# Editing a nanobody against a PadR family regulator

The target is a PadR family transcriptional regulator from a Candidatus Bathyarchaeota archaeon. The site is mostly helical, with some strand and loop alongside, and mixes hydrophobic and charged side chains.

Target sequence: MVKQVFDKSRIDQSIRYRITRDFMDIIILLEILKSPLSGYDIITTIYRKFNFLISSGTVYSTLYALEREGLIKGVKRDRKRVYVLTRKGEIFIENVLAMQENIENLISKIFGGKYLMYNNV

Starting nanobody (VHH): QLQLVESGGGLVQAGGSLRLSCTASGSTSSGGWFRQGPGKEREFVAYIFSAGIKTYYADSVKGRFTISRDNAKNTLYLQMNSLKSEDTAVYYCAARGFFLEELQFVWGKGTRVTVSS

This is the structural model for those sequences.
């Protein structure tokens, strides 16, 4: 128990996993905004950006859900399937970016509780 | 049918400034700037959304570049300040029209920016 609490490497990987999983749809949409990408490109980009290897199953299930919702569309480019952003997807991302400060403020509240160390655990 | 023409590229000293323009043949809903450096793949630089209020930047240019547009002139701008040698590239404008059901960018032919030390 105590040894696991002090393992910074495992804590770091847990945080990376939670962020990438919970924000996967937004991460994918922002990367596709920058360039049409295949599922493999997205896996590679997430590894490069977050230093965490997300499973291909998680990425492809997210892509499937985003396509079902009409936020992205798979197209063939140079004999591979890449995803492009639809107008609905672009509007969704614009709304997310309009809330960026609110999201960052919400996350920052997790780290503002210095009283948690002594009294409010 | 939508056509885009970039202008304003040129040679500039490191630390200098340059303003790129992209004039569209018709109204656009959203658009952005991309660039391709020597021997590199094309990369995202900046984007402005359909309302014209929200913008998005690559990390490498945040705080130095500003995207804007003038809807009366159908023109997208990229103000580039504090230029660095790594900003040397052909800069491409990309934009979307209002009436396209499947949104693909229409691309300009590019304008060359060279930043010298």
């Amino acid at each position: 128990m105590v040894k696991q609490v002090f393992d910074k490497s495992r804590i770091d990987q847990s945080i990376r996993y939670r962020i990438t999983r919970d924000f996967m749809d937004i991460i994918i949409l922002l990367e596709i905004l920058k360039s049409p990408l295949s599922g493999y490109d997205i896996i590679t980009t997430i590894y490069r950006k977050f230093n965490f290897l997300i499973s291909s199953g998680t990425v492809y299930s997210t892509l499937y859900a985003l396509e079902r919702e009409g936020l992205i569309k798979g197209v063939k480019r140079d004999r591979k399937r890449v995803y492009v952003l639809t107008r609905k997807g672009e509007i969704f991302i614009e709304n997310v970016l309009a809330m960026q400060e609110n999201i960052e403020n919400l996350i920052s509240k997790i780290f503002g509780g210095k009283y948690l160390m002594y009294n409010n655990v | 049918q939508l056509q885009l023409v970039e202008s304003g590229g040129g040679l500039v000293q490191a630390g200098g400034s340059l303003r790129l323009s992209c004039t569209a043949s018709g109204s656009t809903s959203s658009g952005g700037w991309f660039r391709q450096g020597p021997g590199k793949e094309r990369e995202f630089v900046a984007y402005i959304f359909s309302a014209g209020i929200k913008t998005y930047y690559a990390d490498s240019v945040k705080g130095r570049f500003t995207i804007s547009r003038d809807n009366a002139k159908n023109t997208l701008y990229l103000q580039m300040n504090s230029l660095k040698s790594e900003d040397t590239a052909v800069y491409y404008c990309a934009a979307r029209g209002f009436f396209l059901e499947e949104l693909q960018f229409v691309w300009g032919k590019g304008t060359r920016v060279t930043v010298s030390s």

Numbering runs sequentially along each chain, with no antibody scheme. All structures and binding effects here are computed rather than measured. Each mutant is made from the best design so far, which I call the template.

## Mutant 1: F49W

F49W, compared with the starting template, is predicted to reduce affinity. The binder's Phe49 nestles among target Leu33, Glu90, Ile93, Glu94 and Leu97. Tryptophan may be too bulky here, but the mutant gives no reliable pose in which to check that.

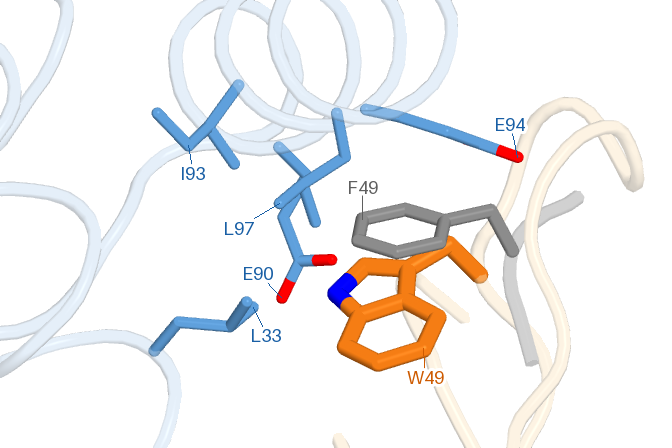
F49W beside target Leu33, Glu90, Ile93, Glu94 and Leu97, with the old side chain gray, the new one orange and target residues blue. Each close-up shows one of several predicted models, with close polar atoms joined by dashes; some don't hold up in repeat predictions, and the text doesn't count them.

## Mutant 2: A51S

Let's talk about A51S. It helps predicted binding. Alanine only grazes target Glu94, whereas serine hydrogen-bonds to it, so a small hydroxyl seems well suited to that carboxylate. A51S joins the template.

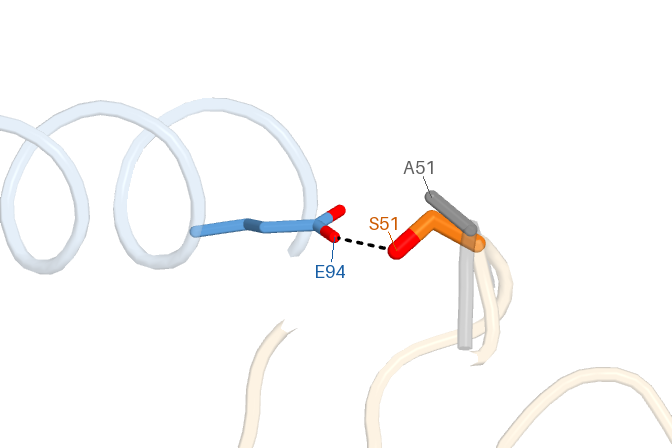
A51S beside target Glu94.

## Mutant 3: F98A

Relative to the template, F98A leaves the modelled association about the same. Neither residue holds a steady target contact in this comparison, which suggests the ring is dispensable. Binder Arg96 gains a hydrogen bond to the backbone of target Leu85, without evident benefit. The template keeps Phe98.

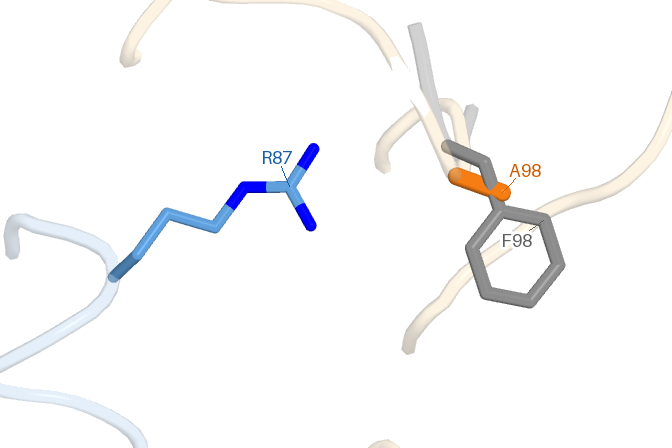
F98A near target Arg87.

## Mutant 4: K54I

Predicted binding after K54I is far better than the template's. Both side chains lie against target Glu94, Leu97 and Ala98. Lysine's hydrogen bond to the Leu97 backbone goes, while binder Ser51 adds a backbone hydrogen bond to target Glu94. A branched hydrocarbon probably suits this partly nonpolar helix surface better than a flexible, charged chain. K54I is carried forward.

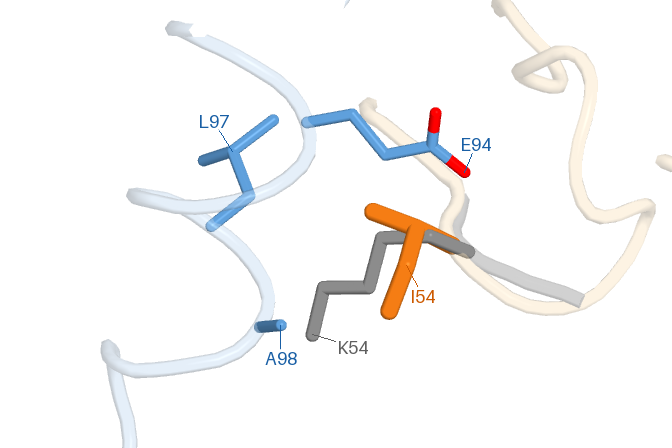
K54I against target Glu94, Leu97 and Ala98.

## Mutant 5: I54V

I54V is predicted to preserve the template's affinity. Valine is one carbon smaller but still reaches target Glu94, Leu97 and Ala98, so that carbon appears to add little. Ile54 stays.

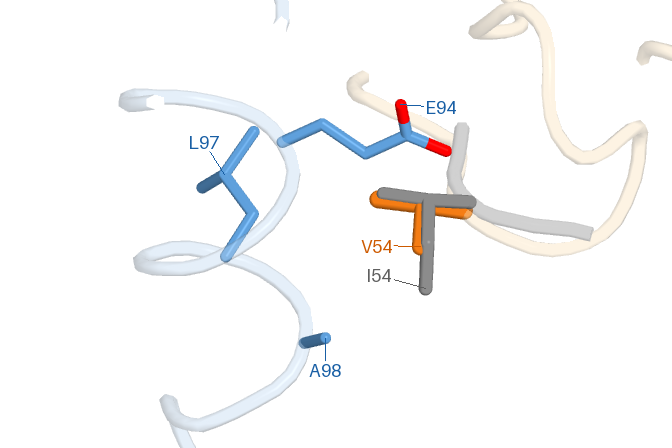
I54V against target Glu94, Leu97 and Ala98.

## Mutant 6: S51H and L103N

Take S51H with L103N. The pair hurts predicted binding. Binder His51 still hydrogen-bonds to target Glu94 but lacks serine's additional backbone bond. Binder Leu103 rests on target Lys73, Val84 and Thr86, while asparagine only brushes Leu85 and Thr86. Either loss could be responsible, and neither edit is kept.

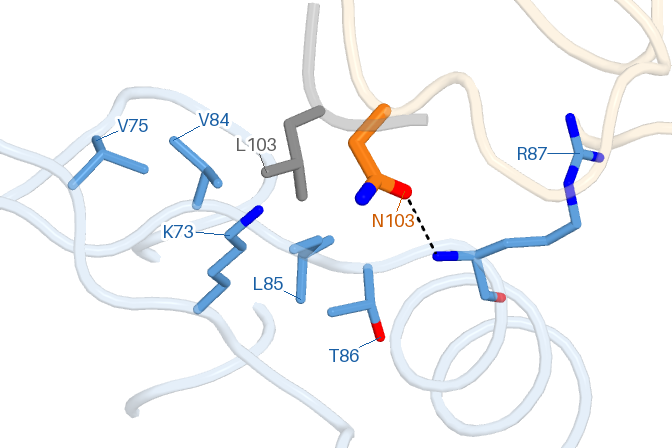
L103N near target Lys73, Val84, Leu85 and Thr86.

## Mutant 7: F98I and E102Q

Together, F98I and E102Q do not appreciably alter the computed association. Binder Phe98's backbone hydrogen bond to target Arg87 gives way to a glancing contact. Binder Glu102 leans on the same arginine, while glutamine finds no lasting partner. These contacts seem to count for little, and the template is unchanged.

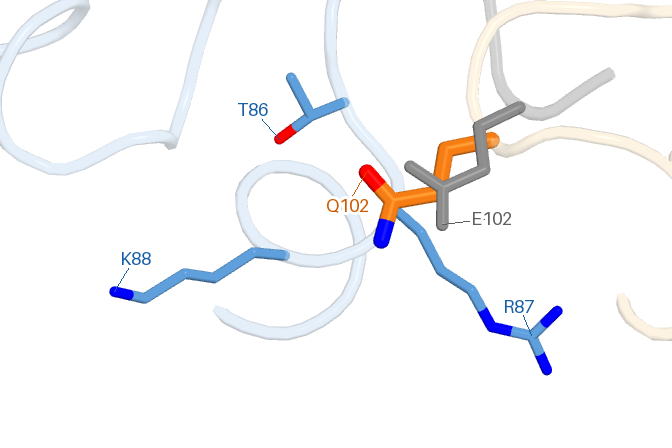
E102Q near target Thr86, Arg87 and Lys88.

## Mutant 8: S29M and Y56R

With S29M and Y56R, expected binding is far worse than the template's. Binder Met29 settles against target Arg87, which serine hardly reaches. Binder Tyr56 covers target Leu30, Leu33, Lys34 and Leu97, but arginine retains only Leu30 and Leu97. Trading a ring for a positive charge among leucines and a lysine is a plausible cause, though the edits are not separated. Both are dropped.

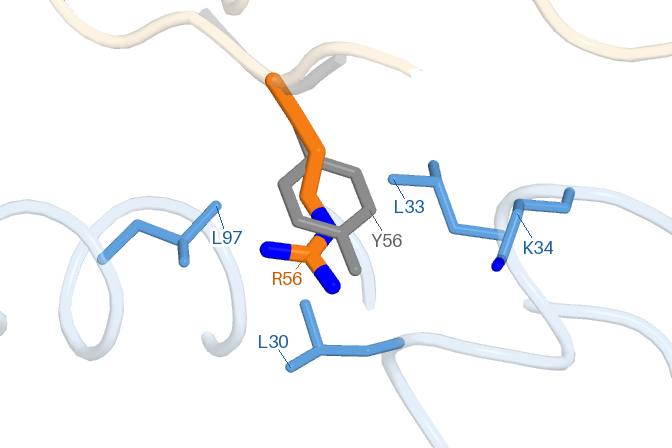
Y56R among target Leu30, Leu33, Lys34 and Leu97.

## Mutant 9: S30R and F98A

S30R plus F98A is predicted to reduce affinity sharply. Binder Arg30 replaces serine's hydrogen bond to target Glu90 with a salt bridge and also contacts Leu33. However, binder Tyr47 leaves Glu90 for the Leu33 backbone, and binder positions 51 and 98 lose their backbone bonds to target Glu94 and Arg87, respectively.

Since F98A alone is neutral on an earlier template, crowding by arginine is the likelier culprit. A new salt bridge need not repay what it displaces. The template stands.

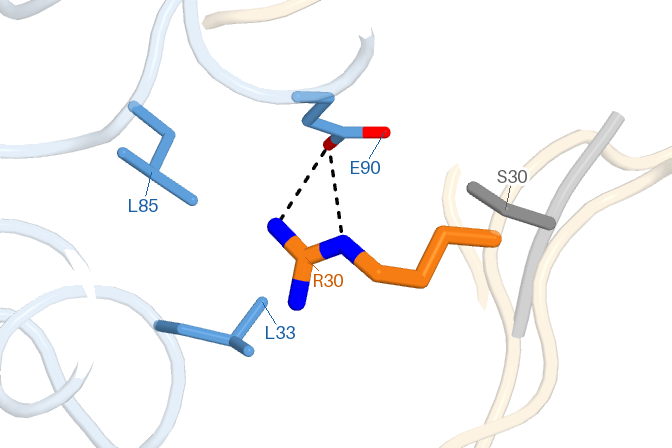
S30R near target Leu33, Leu85 and Glu90.

## Mutant 10: R96Y

Now consider R96Y. It badly hurts modelled binding. Tyrosine touches target Leu85 and Glu90 and hydrogen-bonds to the Leu85 backbone, but cannot reproduce arginine's salt bridge with Glu90. Binder Tyr47 also loses Glu90, and binder Ser51 loses its backbone bond to target Glu94.

New contacts from binder Ser29 to target Glu90 and from binder Phe105 to target Pro36 do not compensate. The charge pair probably helps organize its neighbours, and Arg96 stays.

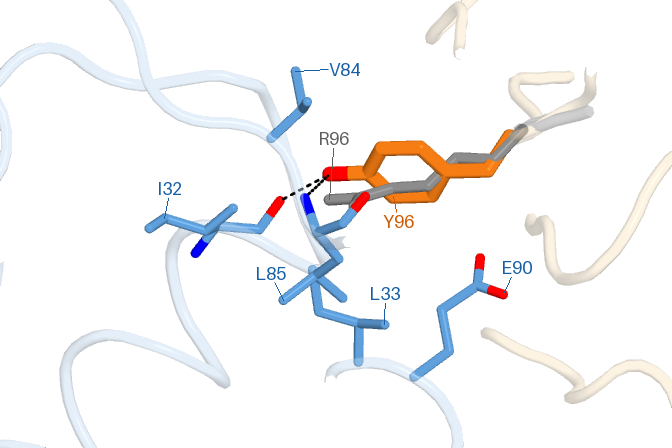
R96Y near target Leu33, Leu85 and Glu90, with the old binder laid onto the new pose.

## Mutant 11: G97E and F98A

Relative to the template, G97E with F98A strengthens the predicted association. Binder Glu97 loses glycine's backbone hydrogen bond to target Arg87 and only skims that residue, while binder Ala98 keeps its own backbone bond to it. Binder Leu103 gains a backbone-to-backbone hydrogen bond with target Leu85 and packing against Glu90, although binder Tyr47 stops packing there.

No new salt bridge appears, so the benefit may come from the loop settling differently. G97E is not tested alone, and both edits enter the template.

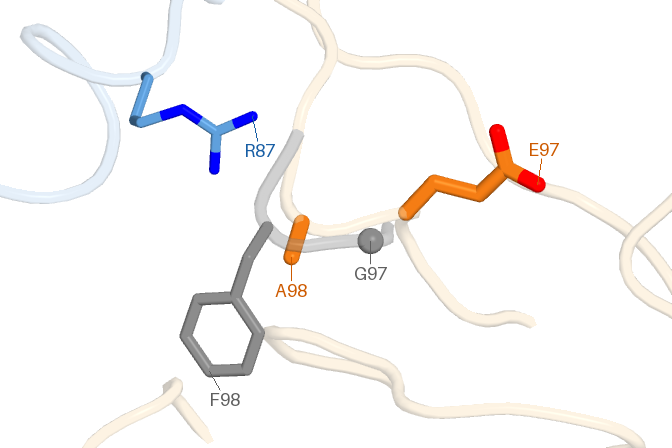
G97E and F98A beside target Arg87.

## Mutant 12: I54V

Computed binding after I54V is on par with that of the updated template. Contacts with target Glu94, Leu97 and Ala98 again persist, supporting the idea that either branched side chain fits. The template retains Ile54.

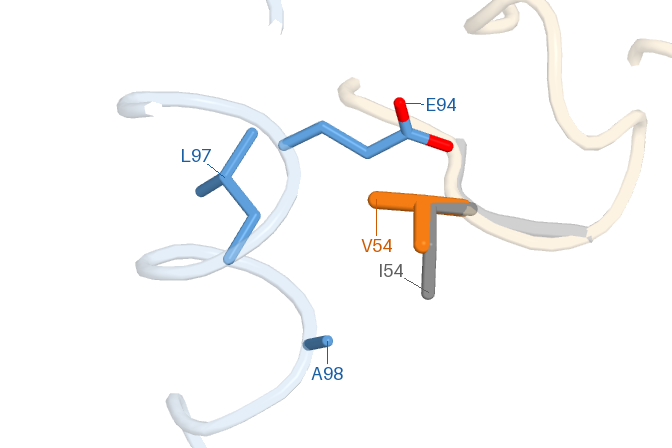
I54V beside target Glu94, Leu97 and Ala98.

## Mutant 13: Y47H

Y47H, compared with the template, is expected to lower affinity. Histidine maintains contact with target Leu33 but loses tyrosine's hydrogen bond to Glu90, probably because it is too short to span both. Binder Leu103 also stops packing against target Leu85. Tyr47 stays.

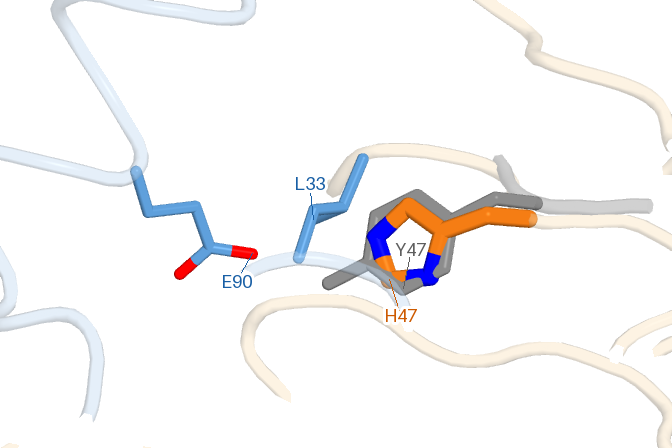
Y47H beside target Leu33 and Glu90.

## Mutant 14: F49N

Let's look at F49N. It greatly hurts predicted binding. Asparagine holds on to target Glu94 but gives up Leu33, Glu90, Ile93 and Leu97, likely leaving a hydrophobic patch uncovered. Binder Tyr47 picks up Glu94, binder Ser51 loses a hydrogen bond to it, and binder Leu100 loses its backbone bond to target Arg87. Phe49 stays.

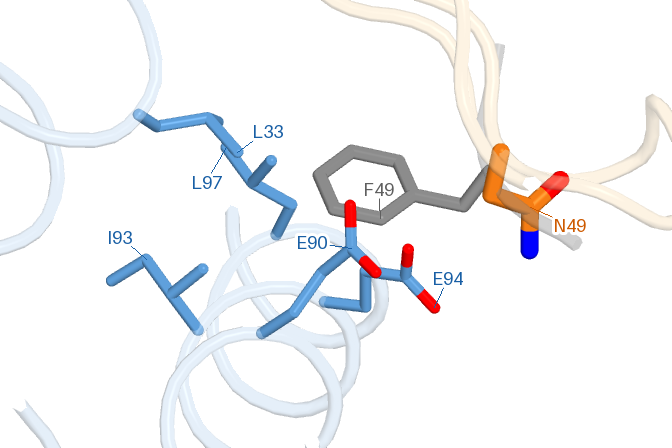
F49N among target Leu33, Glu90, Ile93, Glu94 and Leu97.

## Mutant 15: Y47N and A98G

Y47N with A98G weakens the modelled association. Binder Asn47, like histidine, touches target Leu33 but misses Glu90. Binder Gly98 loses the backbone bond to target Arg87, perhaps through added flexibility.

The binder also loses Arg96's salt bridge, Leu100's bond to target Arg87 and Leu103's packing on target Leu85, while its Ser29 and Ser30 gain hydrogen bonds to target Glu90. Either edit may contribute, and neither is kept.

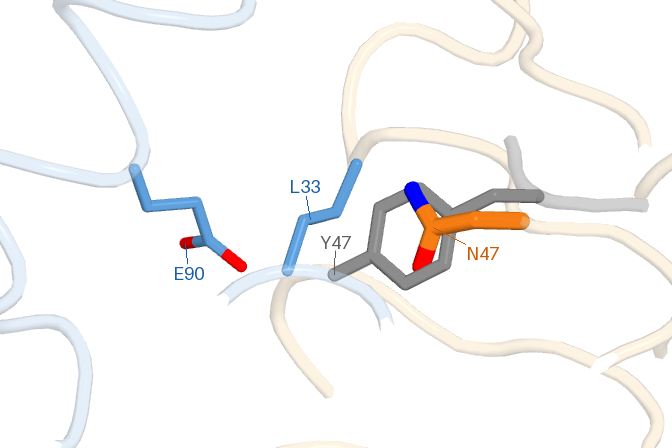
Y47N beside target Leu33 and Glu90.

## Mutant 16: Y56N and L103D

After Y56N and L103D, predicted binding is worse than the template's. Binder Asn56 touches target Leu33 in place of Leu30, Lys34 and Leu97. Binder Asp103 keeps target Thr86 and bonds to the Arg87 backbone, but loses leucine's broader packing and its backbone pairing with Leu85.

Other contacts come and go across the interface. Both edits remove nonpolar surface, which plausibly explains the result, though their shares are unknown. The template is unchanged.

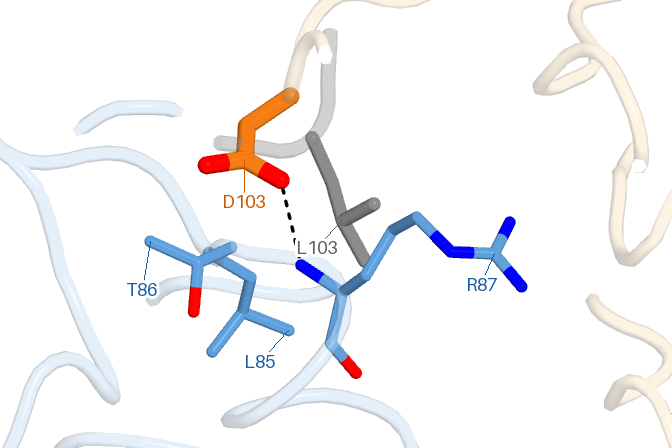
L103D near target Leu85, Thr86 and Arg87, with the old binder laid onto the new pose.

## The resulting design

The best design overall is mutant 11, carrying A51S, K54I, G97E and F98A. It is predicted to bind far better than the start, with moderate confidence in the modelled interface.

Final sequence: QLQLVESGGGLVQAGGSLRLSCTASGSTSSGGWFRQGPGKEREFVAYIFSSGIITYYADSVKGRFTISRDNAKNTLYLQMNSLKSEDTAVYYCAAREAFLEELQFVWGKGTRVTVSS

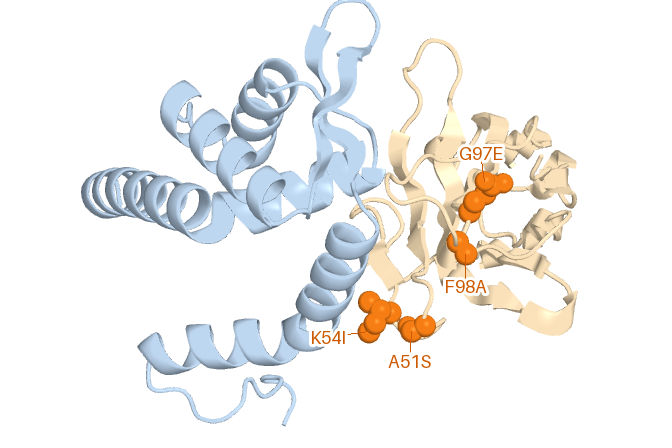
The whole final complex, with the target pale blue, the binder pale orange and side chains that differ from the start as orange spheres.

## What this target wants from a binder

The predictions favor nonpolar cover for target Leu30, Leu33, Ile93, Leu97 and Ala98. On the binder, that means phenylalanine at 49, isoleucine or valine at 54, and probably tyrosine at 56, which is only changed in pairs.

They also favor well-placed partners for the target's glutamates. Glu90 takes a salt bridge from binder Arg96 and hydrogen bonds from binder Tyr47 and Ser30, while Glu94 pairs with binder Ser51.

Along target Leu85 to Arg87, the favored binder loop relies largely on backbone hydrogen bonds and Leu103's packing. It does best with Glu97 and Ala98 together and needs no ring at 98.

The binder changes to avoid are tryptophan or asparagine at 49, shorter polar residues at 47, and tyrosine in place of Arg96. Paired edits also caution, less firmly, against bulk at 30 or 51 and against charged or small polar residues at 56 or 103.